# Designing a minibinder against a VapC family toxin

The target is a VapC family toxin of a type II toxin-antitoxin system from Catalimonadaceae: MIDSNIVIYGSQAGYQYLRDYLGKQNIAISKVTLIEVLGYHLLKENEKIRLGQILSTCHQFTIDDVIIQKSIDLKQQKKMSLGDAIIAATALHYQRLLVTANTSDFSWISDLQIHNPIH

The starting binder has 70 residues: NPPSPNETPEERRQRLRDKRLDIELMRDLYENHVERLAEAIASGASPAEIEYLRRRVEKLGRKYERVIAQ

Predicted starting complex, target first:
Amino acid sequence: MIDSNIVIYGSQAGYQYLRDYLGKQNIAISKVTLIEVLGYHLLKENEKIRLGQILSTCHQFTIDDVIIQKSIDLKQQKKMSLGDAIIAATALHYQRLLVTANTSDFSWISDLQIHNPIH
Amino acid sequence: NPPSPNETPEERRQRLRDKRLDIELMRDLYENHVERLAEAIASGASPAEIEYLRRRVEKLGRKYERVIAQ
């Protein structure tokens, strides 16, 4: 499972090694990532299309009541953004490796496996 | 895909960088899915997994061909 920053990096020049890493597996996102990535008000049309190409190769998890409850429980334990809480809750629930450049934001969460793919 | 009639030199350089990136991105997505399909066949993956990857390779191949042709 990947976060918004990994989607953004994967759309950029110089990140072929990241696209190769991601392409070797069935990657997933939370639907919150669609909002975070595609909701940027300065996003150019060509950037939106490129981001859409990567997002279309991902499985997309909905934010259902189970994910909402897990997100609430995480936010009660430590200050974290709404987006980070939803992403971590989703990765925990579906037992997915969380792939992120910001491992310190999530490393306090027990049972969450984390990998930083950025060189 | 056609340039704006009032394109500046800086805008032209950015358009060409964007086109190169589009080619590289679609090539990487396509080739990575071709590799996944080959690995799935070699490892005896389920027919459903192979069919899913085959359809994805076909779709990405058409997108890649379109990007190159521009």

The site is mostly helical, combining the target's G10 to K24 region with the helix from N46 to T57 and the loop around N26. Binder helix 1 supplies most contacts, including leucines 21, 25 and 29 and salt bridges to the target's R19 and R50. Binder helix 2 reaches the target's Q53, S56 and T57.

All structures here are models, and all effects on binding are computed from them rather than measured. Mutations always refer to the binder, and each mutant is built on and compared with the incumbent, the best design so far.

## L21V

L21V is predicted to weaken binding greatly. In helix 1, L21 rests against the target's Q12, A13 and R50, whereas the valine mutant cannot be placed reliably. Valine is shorter and branches at the β-carbon, so it may both fall short of this patch and suit the helix less well.

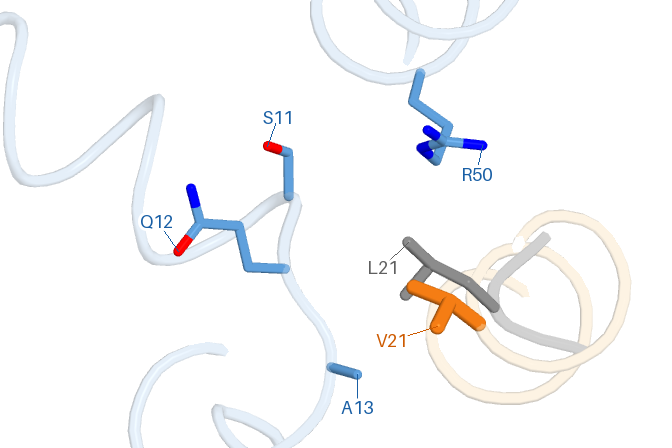
L21V, overlaid on the earlier pose, is shown with target S11, Q12, A13 and R50 (old side chain gray, new orange, target blue). These views use one predicted model apiece and draw its polar contacts as dashes; the text counts only contacts that most of the models share.

## L21I

The isoleucine mutant is predicted to bind worse. It keeps the target's A13 and R50 but loses Q12, and new bonds from binder E24 to the target's R19 and G14 backbone do not compensate. Since isoleucine matches leucine in size, shape probably matters here. L21 stays.

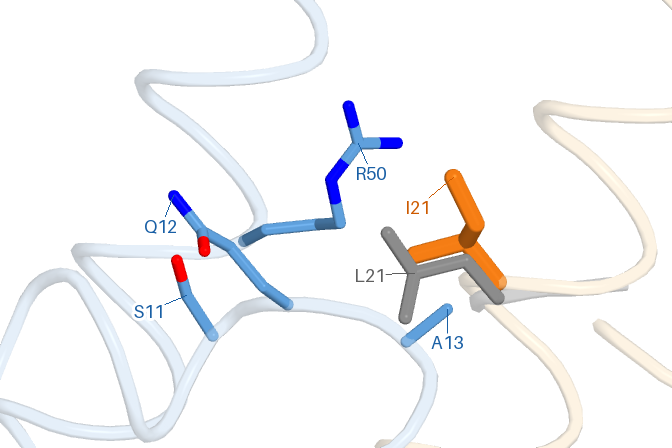
L21I is shown with target S11, Q12, A13 and R50.

## L29M

This mutation is expected to reduce affinity sharply. L29, further along helix 1, lies against the target's Q53 and T57; with methionine, no dependable pose emerges. Both are hydrophobic, so the site may need leucine's compact fork rather than a flexible chain.

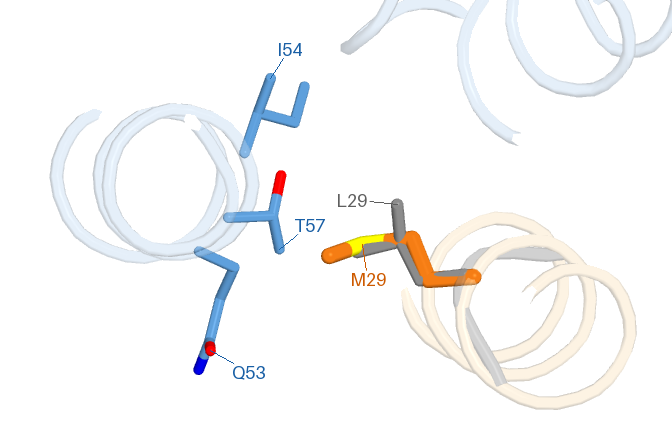
L29M is shown with target Q53, I54 and T57.

## L25M

L25M is predicted to destabilize the complex. L25 sits mid-interface among the target's R19, R50 and I54, where it can use the nonpolar stems of the arginines. The mutant's placement is uncertain, so a poorer fit for methionine is only an inference. The starting design remains the incumbent.

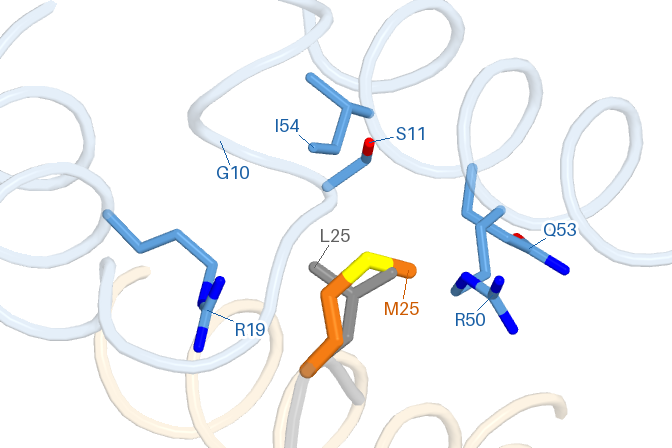
L25M is shown with target G10, S11, R19, R50, Q53 and I54.

## R36K

Predicted binding is about the same with lysine. Late in helix 1, R36 touches the target's G23 and hydrogen-bonds to N26, while K36 bonds to the backbone of target Q25. One polar contact seems to replace another, and the mutation is not kept.

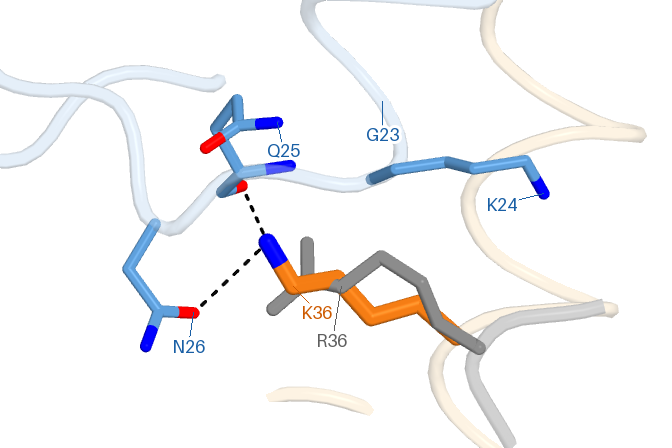
R36K is shown with target G23, K24, Q25 and N26.

## D18T and R36L

By the model, this mutant is much less likely to bind. D18, in helix 1, has a hydrogen bond to target N46 and a salt bridge to R50, and R36 bonds to target N26. Threonine lacks the charge and leucine the polar tip, but with both changed and no trustworthy pose, neither can be blamed alone.

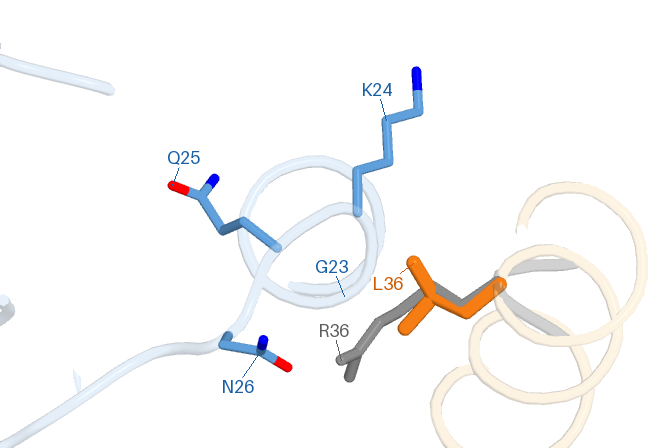
R36L, overlaid on the earlier pose, is shown with target G23, K24, Q25 and N26.

## N32A and L53I

Together these are predicted to strengthen binding greatly, and the mutant becomes the incumbent. In helix 1, N32 touches target G23 and hydrogen-bonds to the R19 backbone; A32 gives up that bond and nestles against D20 and G23. Binder position 53, in helix 2, has no lasting target contact with either side chain.

Binder L25 also gains the target's S11 and Q53, binder H33 gains G23, and binder D28 no longer sits close to the like-charged target D20. A small residue facing a glycine may let the helices settle closer, though L53I could contribute through the binder's fold.

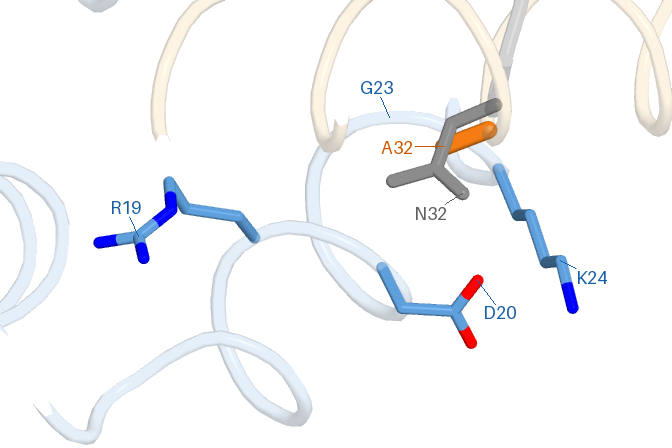
N32A is shown with target R19, D20, G23 and K24.

## D18A and L25A

The pair is predicted to weaken binding severely, and the model finds no convincing pose. Alanine cannot reproduce D18's bonds to target N46 and R50, and is probably too short for L25's place among target S11, R19, R50, Q53 and I54. Either loss could be responsible.

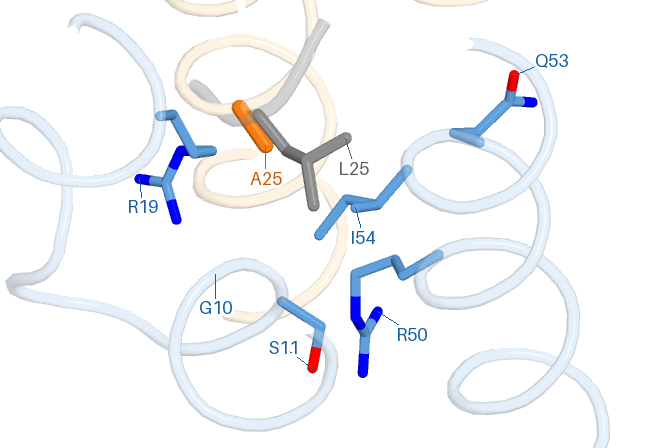
L25A, overlaid on the earlier pose, is shown with target G10, S11, R19, R50, Q53 and I54.

## D18Q and M26Y

This mutant is predicted to bind far worse. Q18 hydrogen-bonds to the target's N46 and R50, but being neutral, it forfeits the salt bridge. Y26 in helix 1 contacts target Q53 as M26 does, while binder L25 loses target S11. The missing charge and the bulkier ring are both plausible causes, so D18 and M26 stay with their roles unseparated.

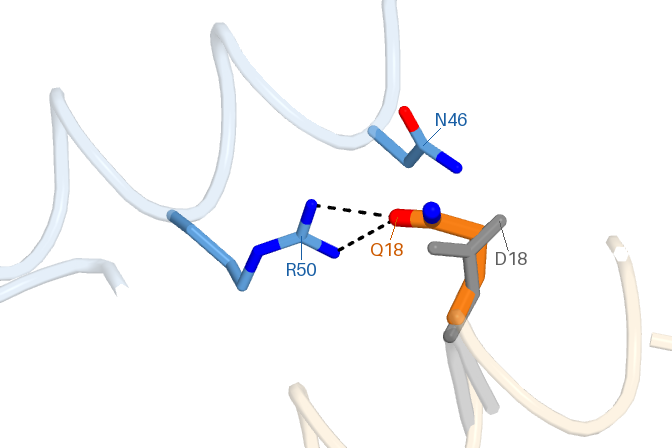
D18Q is shown with target N46 and R50.

## R56M

R56M is expected to enhance affinity and is carried forward. In the incumbent, this helix 2 arginine leans on target T57 and hydrogen-bonds to its backbone. Methionine keeps only the packing, while binder L29 gains target I54 and binder L60 gains T57. A nonpolar neighbor for the threonine's methyl group seems worth more than the lost bond.

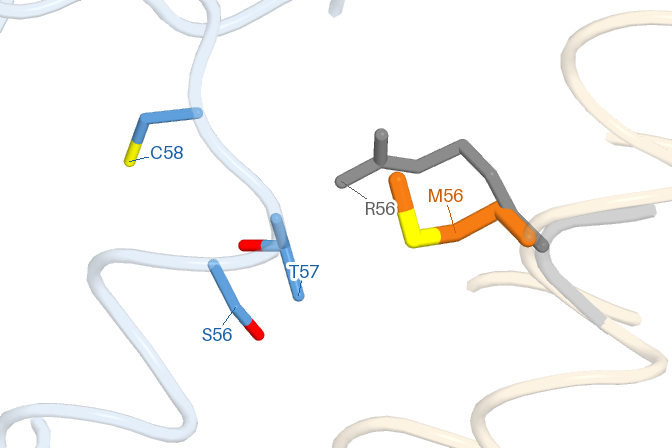
R56M is shown with target S56, T57 and C58.

## L29R and A32T

These mutations are predicted to destabilize the complex markedly, and its geometry becomes uncertain. L29 now contacts the target's R19, Q53 and I54, so arginine would bring positive charge near R19. Threonine adds a branch where A32 meets target D20 and G23. Either could disrupt the fit.

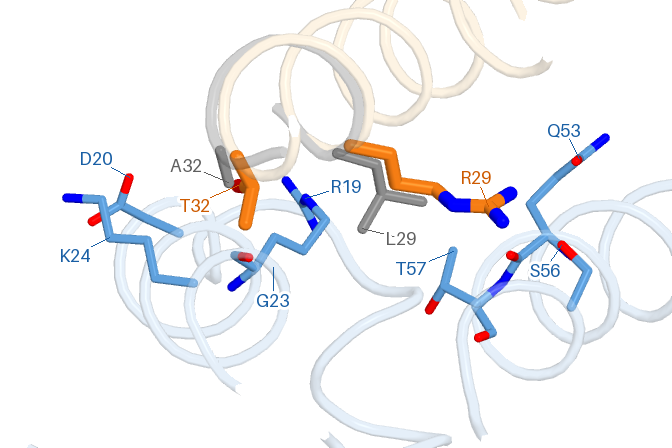
L29R and A32T, overlaid on the earlier pose, are shown with target R19, D20, G23, K24, Q53, I54, S56 and T57.

## K63E

Reversing this helix 2 charge leaves expected affinity essentially unchanged. Glutamate hydrogen-bonds to target Q53 as lysine does, though without the packing. Binder K59 gains a bond to target S56, and binder L25 trades target Q53 for I54. A glutamine amide both donates and accepts hydrogen bonds, which may explain the tolerance. K63 stays.

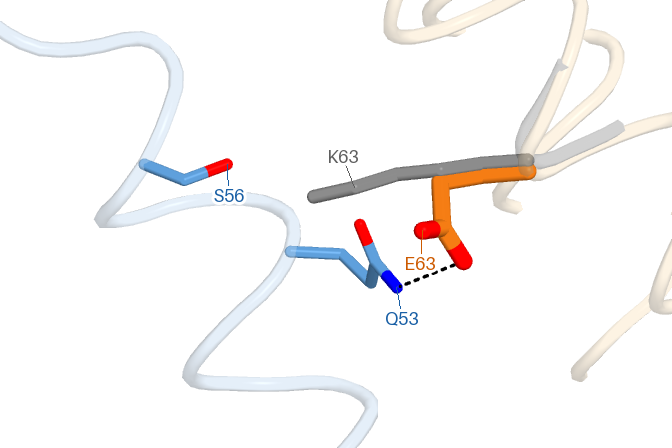
K63E is shown with target Q53 and S56.

## A32E

The model makes A32E far less likely to bind and cannot settle on a pose. Alanine's methyl group fits against the target's D20 and G23. Glutamate probably crowds that space while bringing a negative charge up to the aspartate.

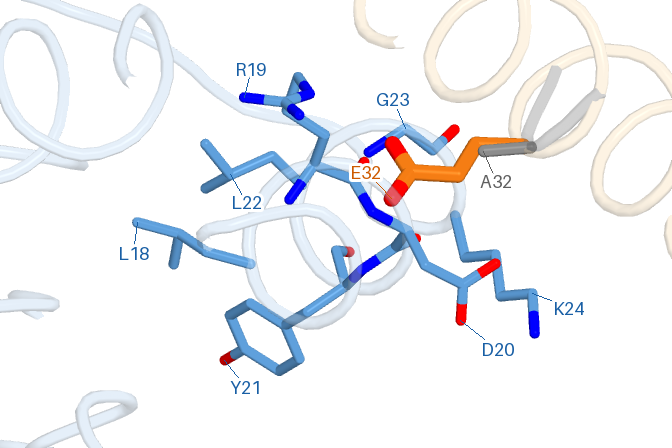
A32E, overlaid on the earlier pose, is shown with target L18, R19, D20, Y21, L22, G23 and K24.

## L25F

Phenylalanine is predicted to weaken binding greatly. It keeps leucine's contacts with the target's S11, R19, R50 and Q53 and adds I54. Elsewhere, however, binder D18 loses its salt bridge to target R50, L29 loses target I54, and A32 loses target D20. The ring may wedge the surfaces apart, gaining locally at its neighbors' expense.

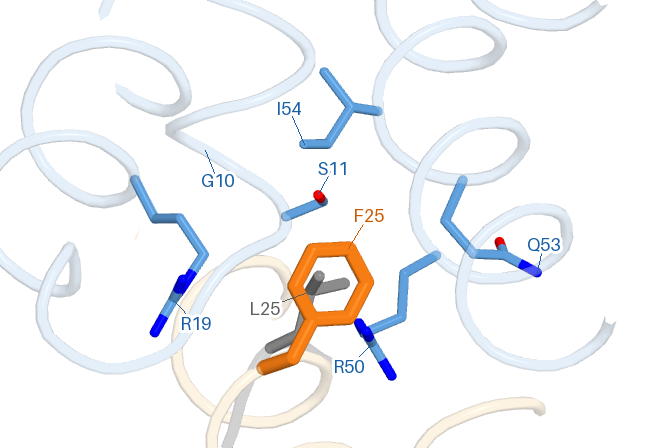
L25F is shown with target G10, S11, R19, R50, Q53 and I54.

## R36H

R36H is predicted to stabilize the complex, and this mutant becomes the incumbent. R36 by now lies along the target's K24, Q25 and N26, hydrogen-bonding to the Q25 backbone and to N26. Histidine keeps the packing without those bonds, and binder E49 in helix 2 gains a bond to target N26. The compact ring may leave room for E49, and being mostly neutral, it may suit target K24 better than arginine or lysine does.

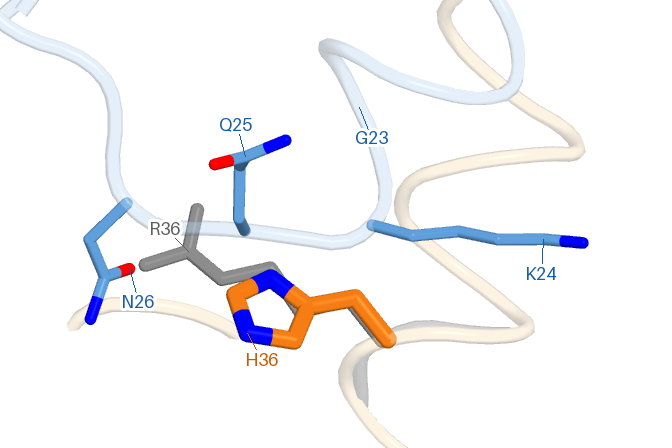
R36H is shown with target G23, K24, Q25 and N26.

## E24L and A32I

A large drop in affinity is expected for this pair, which has no well-defined pose. E24, in helix 1, only grazes target R19, while A32 sits directly against target D20 and G23. Crowding by isoleucine would agree with the other enlargements of A32, but removing E24's charge may also matter.

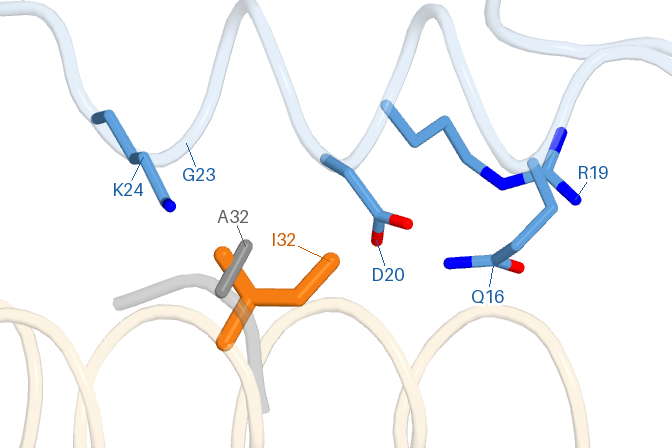
A32I is shown with target Q16, R19, D20, G23 and K24.

## L25K and L29Y

The double mutant is predicted to bind much worse, and its position on the target is unresolved. Lysine would put a positive charge between the target's R19 and R50. Tyrosine would force a large ring into L29's place beside target R19, Q53 and I54. Their effects cannot be separated, and both leucines stay.

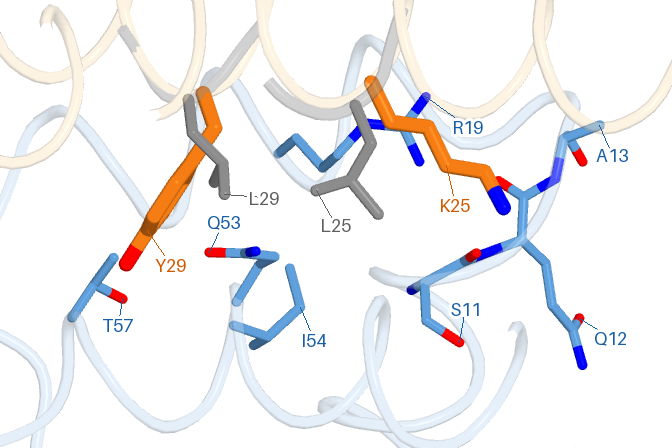
L25K and L29Y, overlaid on the earlier pose, are shown with target S11, Q12, A13, R19, Q53, I54 and T57.

## K63R

Arginine makes no appreciable difference to predicted binding. It retains lysine's hydrogen bonds to the target's Q53 and S56, losing only the packing against Q53. As with glutamate, a long polar side chain seems sufficient, and the incumbent stands.

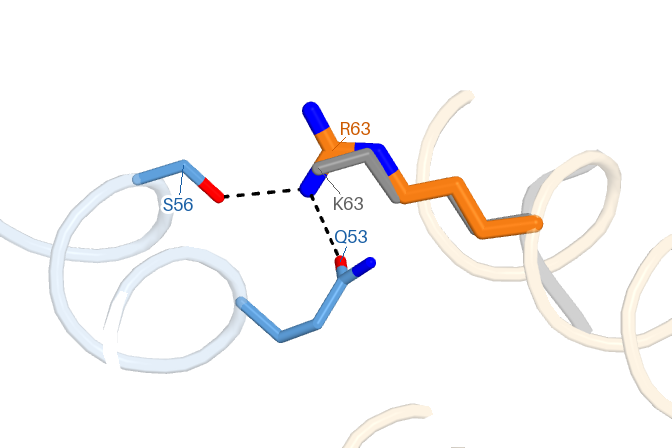
K63R is shown with target Q53 and S56.

## M56L

M56L is predicted to bind about as well as the incumbent. Leucine covers target T57 as methionine does, suggesting that nonpolar character matters more here than exact shape. M56 is retained.

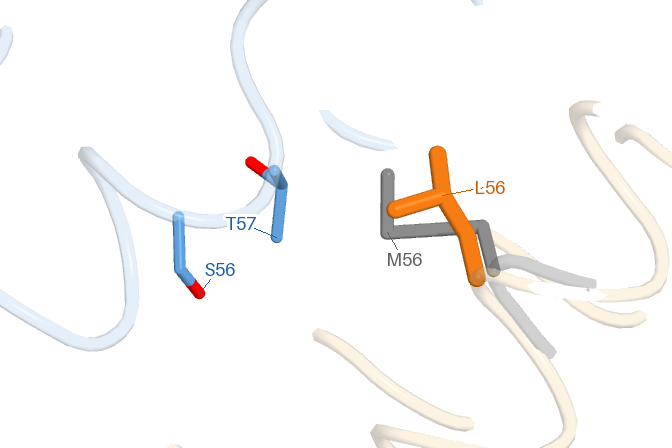
M56L is shown with target S56 and T57.

## What this target wants from a binder

The best design carries N32A, L53I, R56M and R36H, and is predicted, with a confidently modelled interface, to bind far better than the start: NPPSPNETPEERRQRLRDKRLDIELMRDLYEAHVEHLAEAIASGASPAEIEYIRRMVEKLGRKYERVIAQ

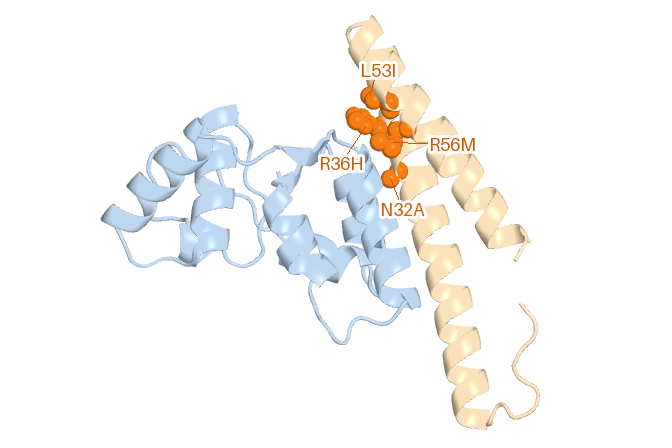
The final complex is shown with the target pale blue, the binder pale orange and the side chains that differ from the start as orange spheres.

The predictions favor a row of leucines at binder positions 21, 25 and 29, covering the target's A13, I54 and the stems of R19, R50 and Q53. Shape appears critical, since even valine or isoleucine at 21, methionine or phenylalanine at 25, and methionine at 29 are predicted to weaken binding.

Around this row, the models retain binder D18 and D22 paired with target R50, and binder D28 with target R19. D18 was changed only alongside other mutations and the other two never, so their individual worth is unknown. Facing the target's D20 and G23, the predictions favor alanine at binder position 32, although it arrived together with L53I.

At the edges, they favor histidine at binder position 36 beside target K24 to N26, and methionine or leucine at binder position 56 against target T57. Binder position 63 accepts long polar side chains of either charge. What to avoid, by the model, is reshaping the central leucines or adding bulk or negative charge at binder position 32.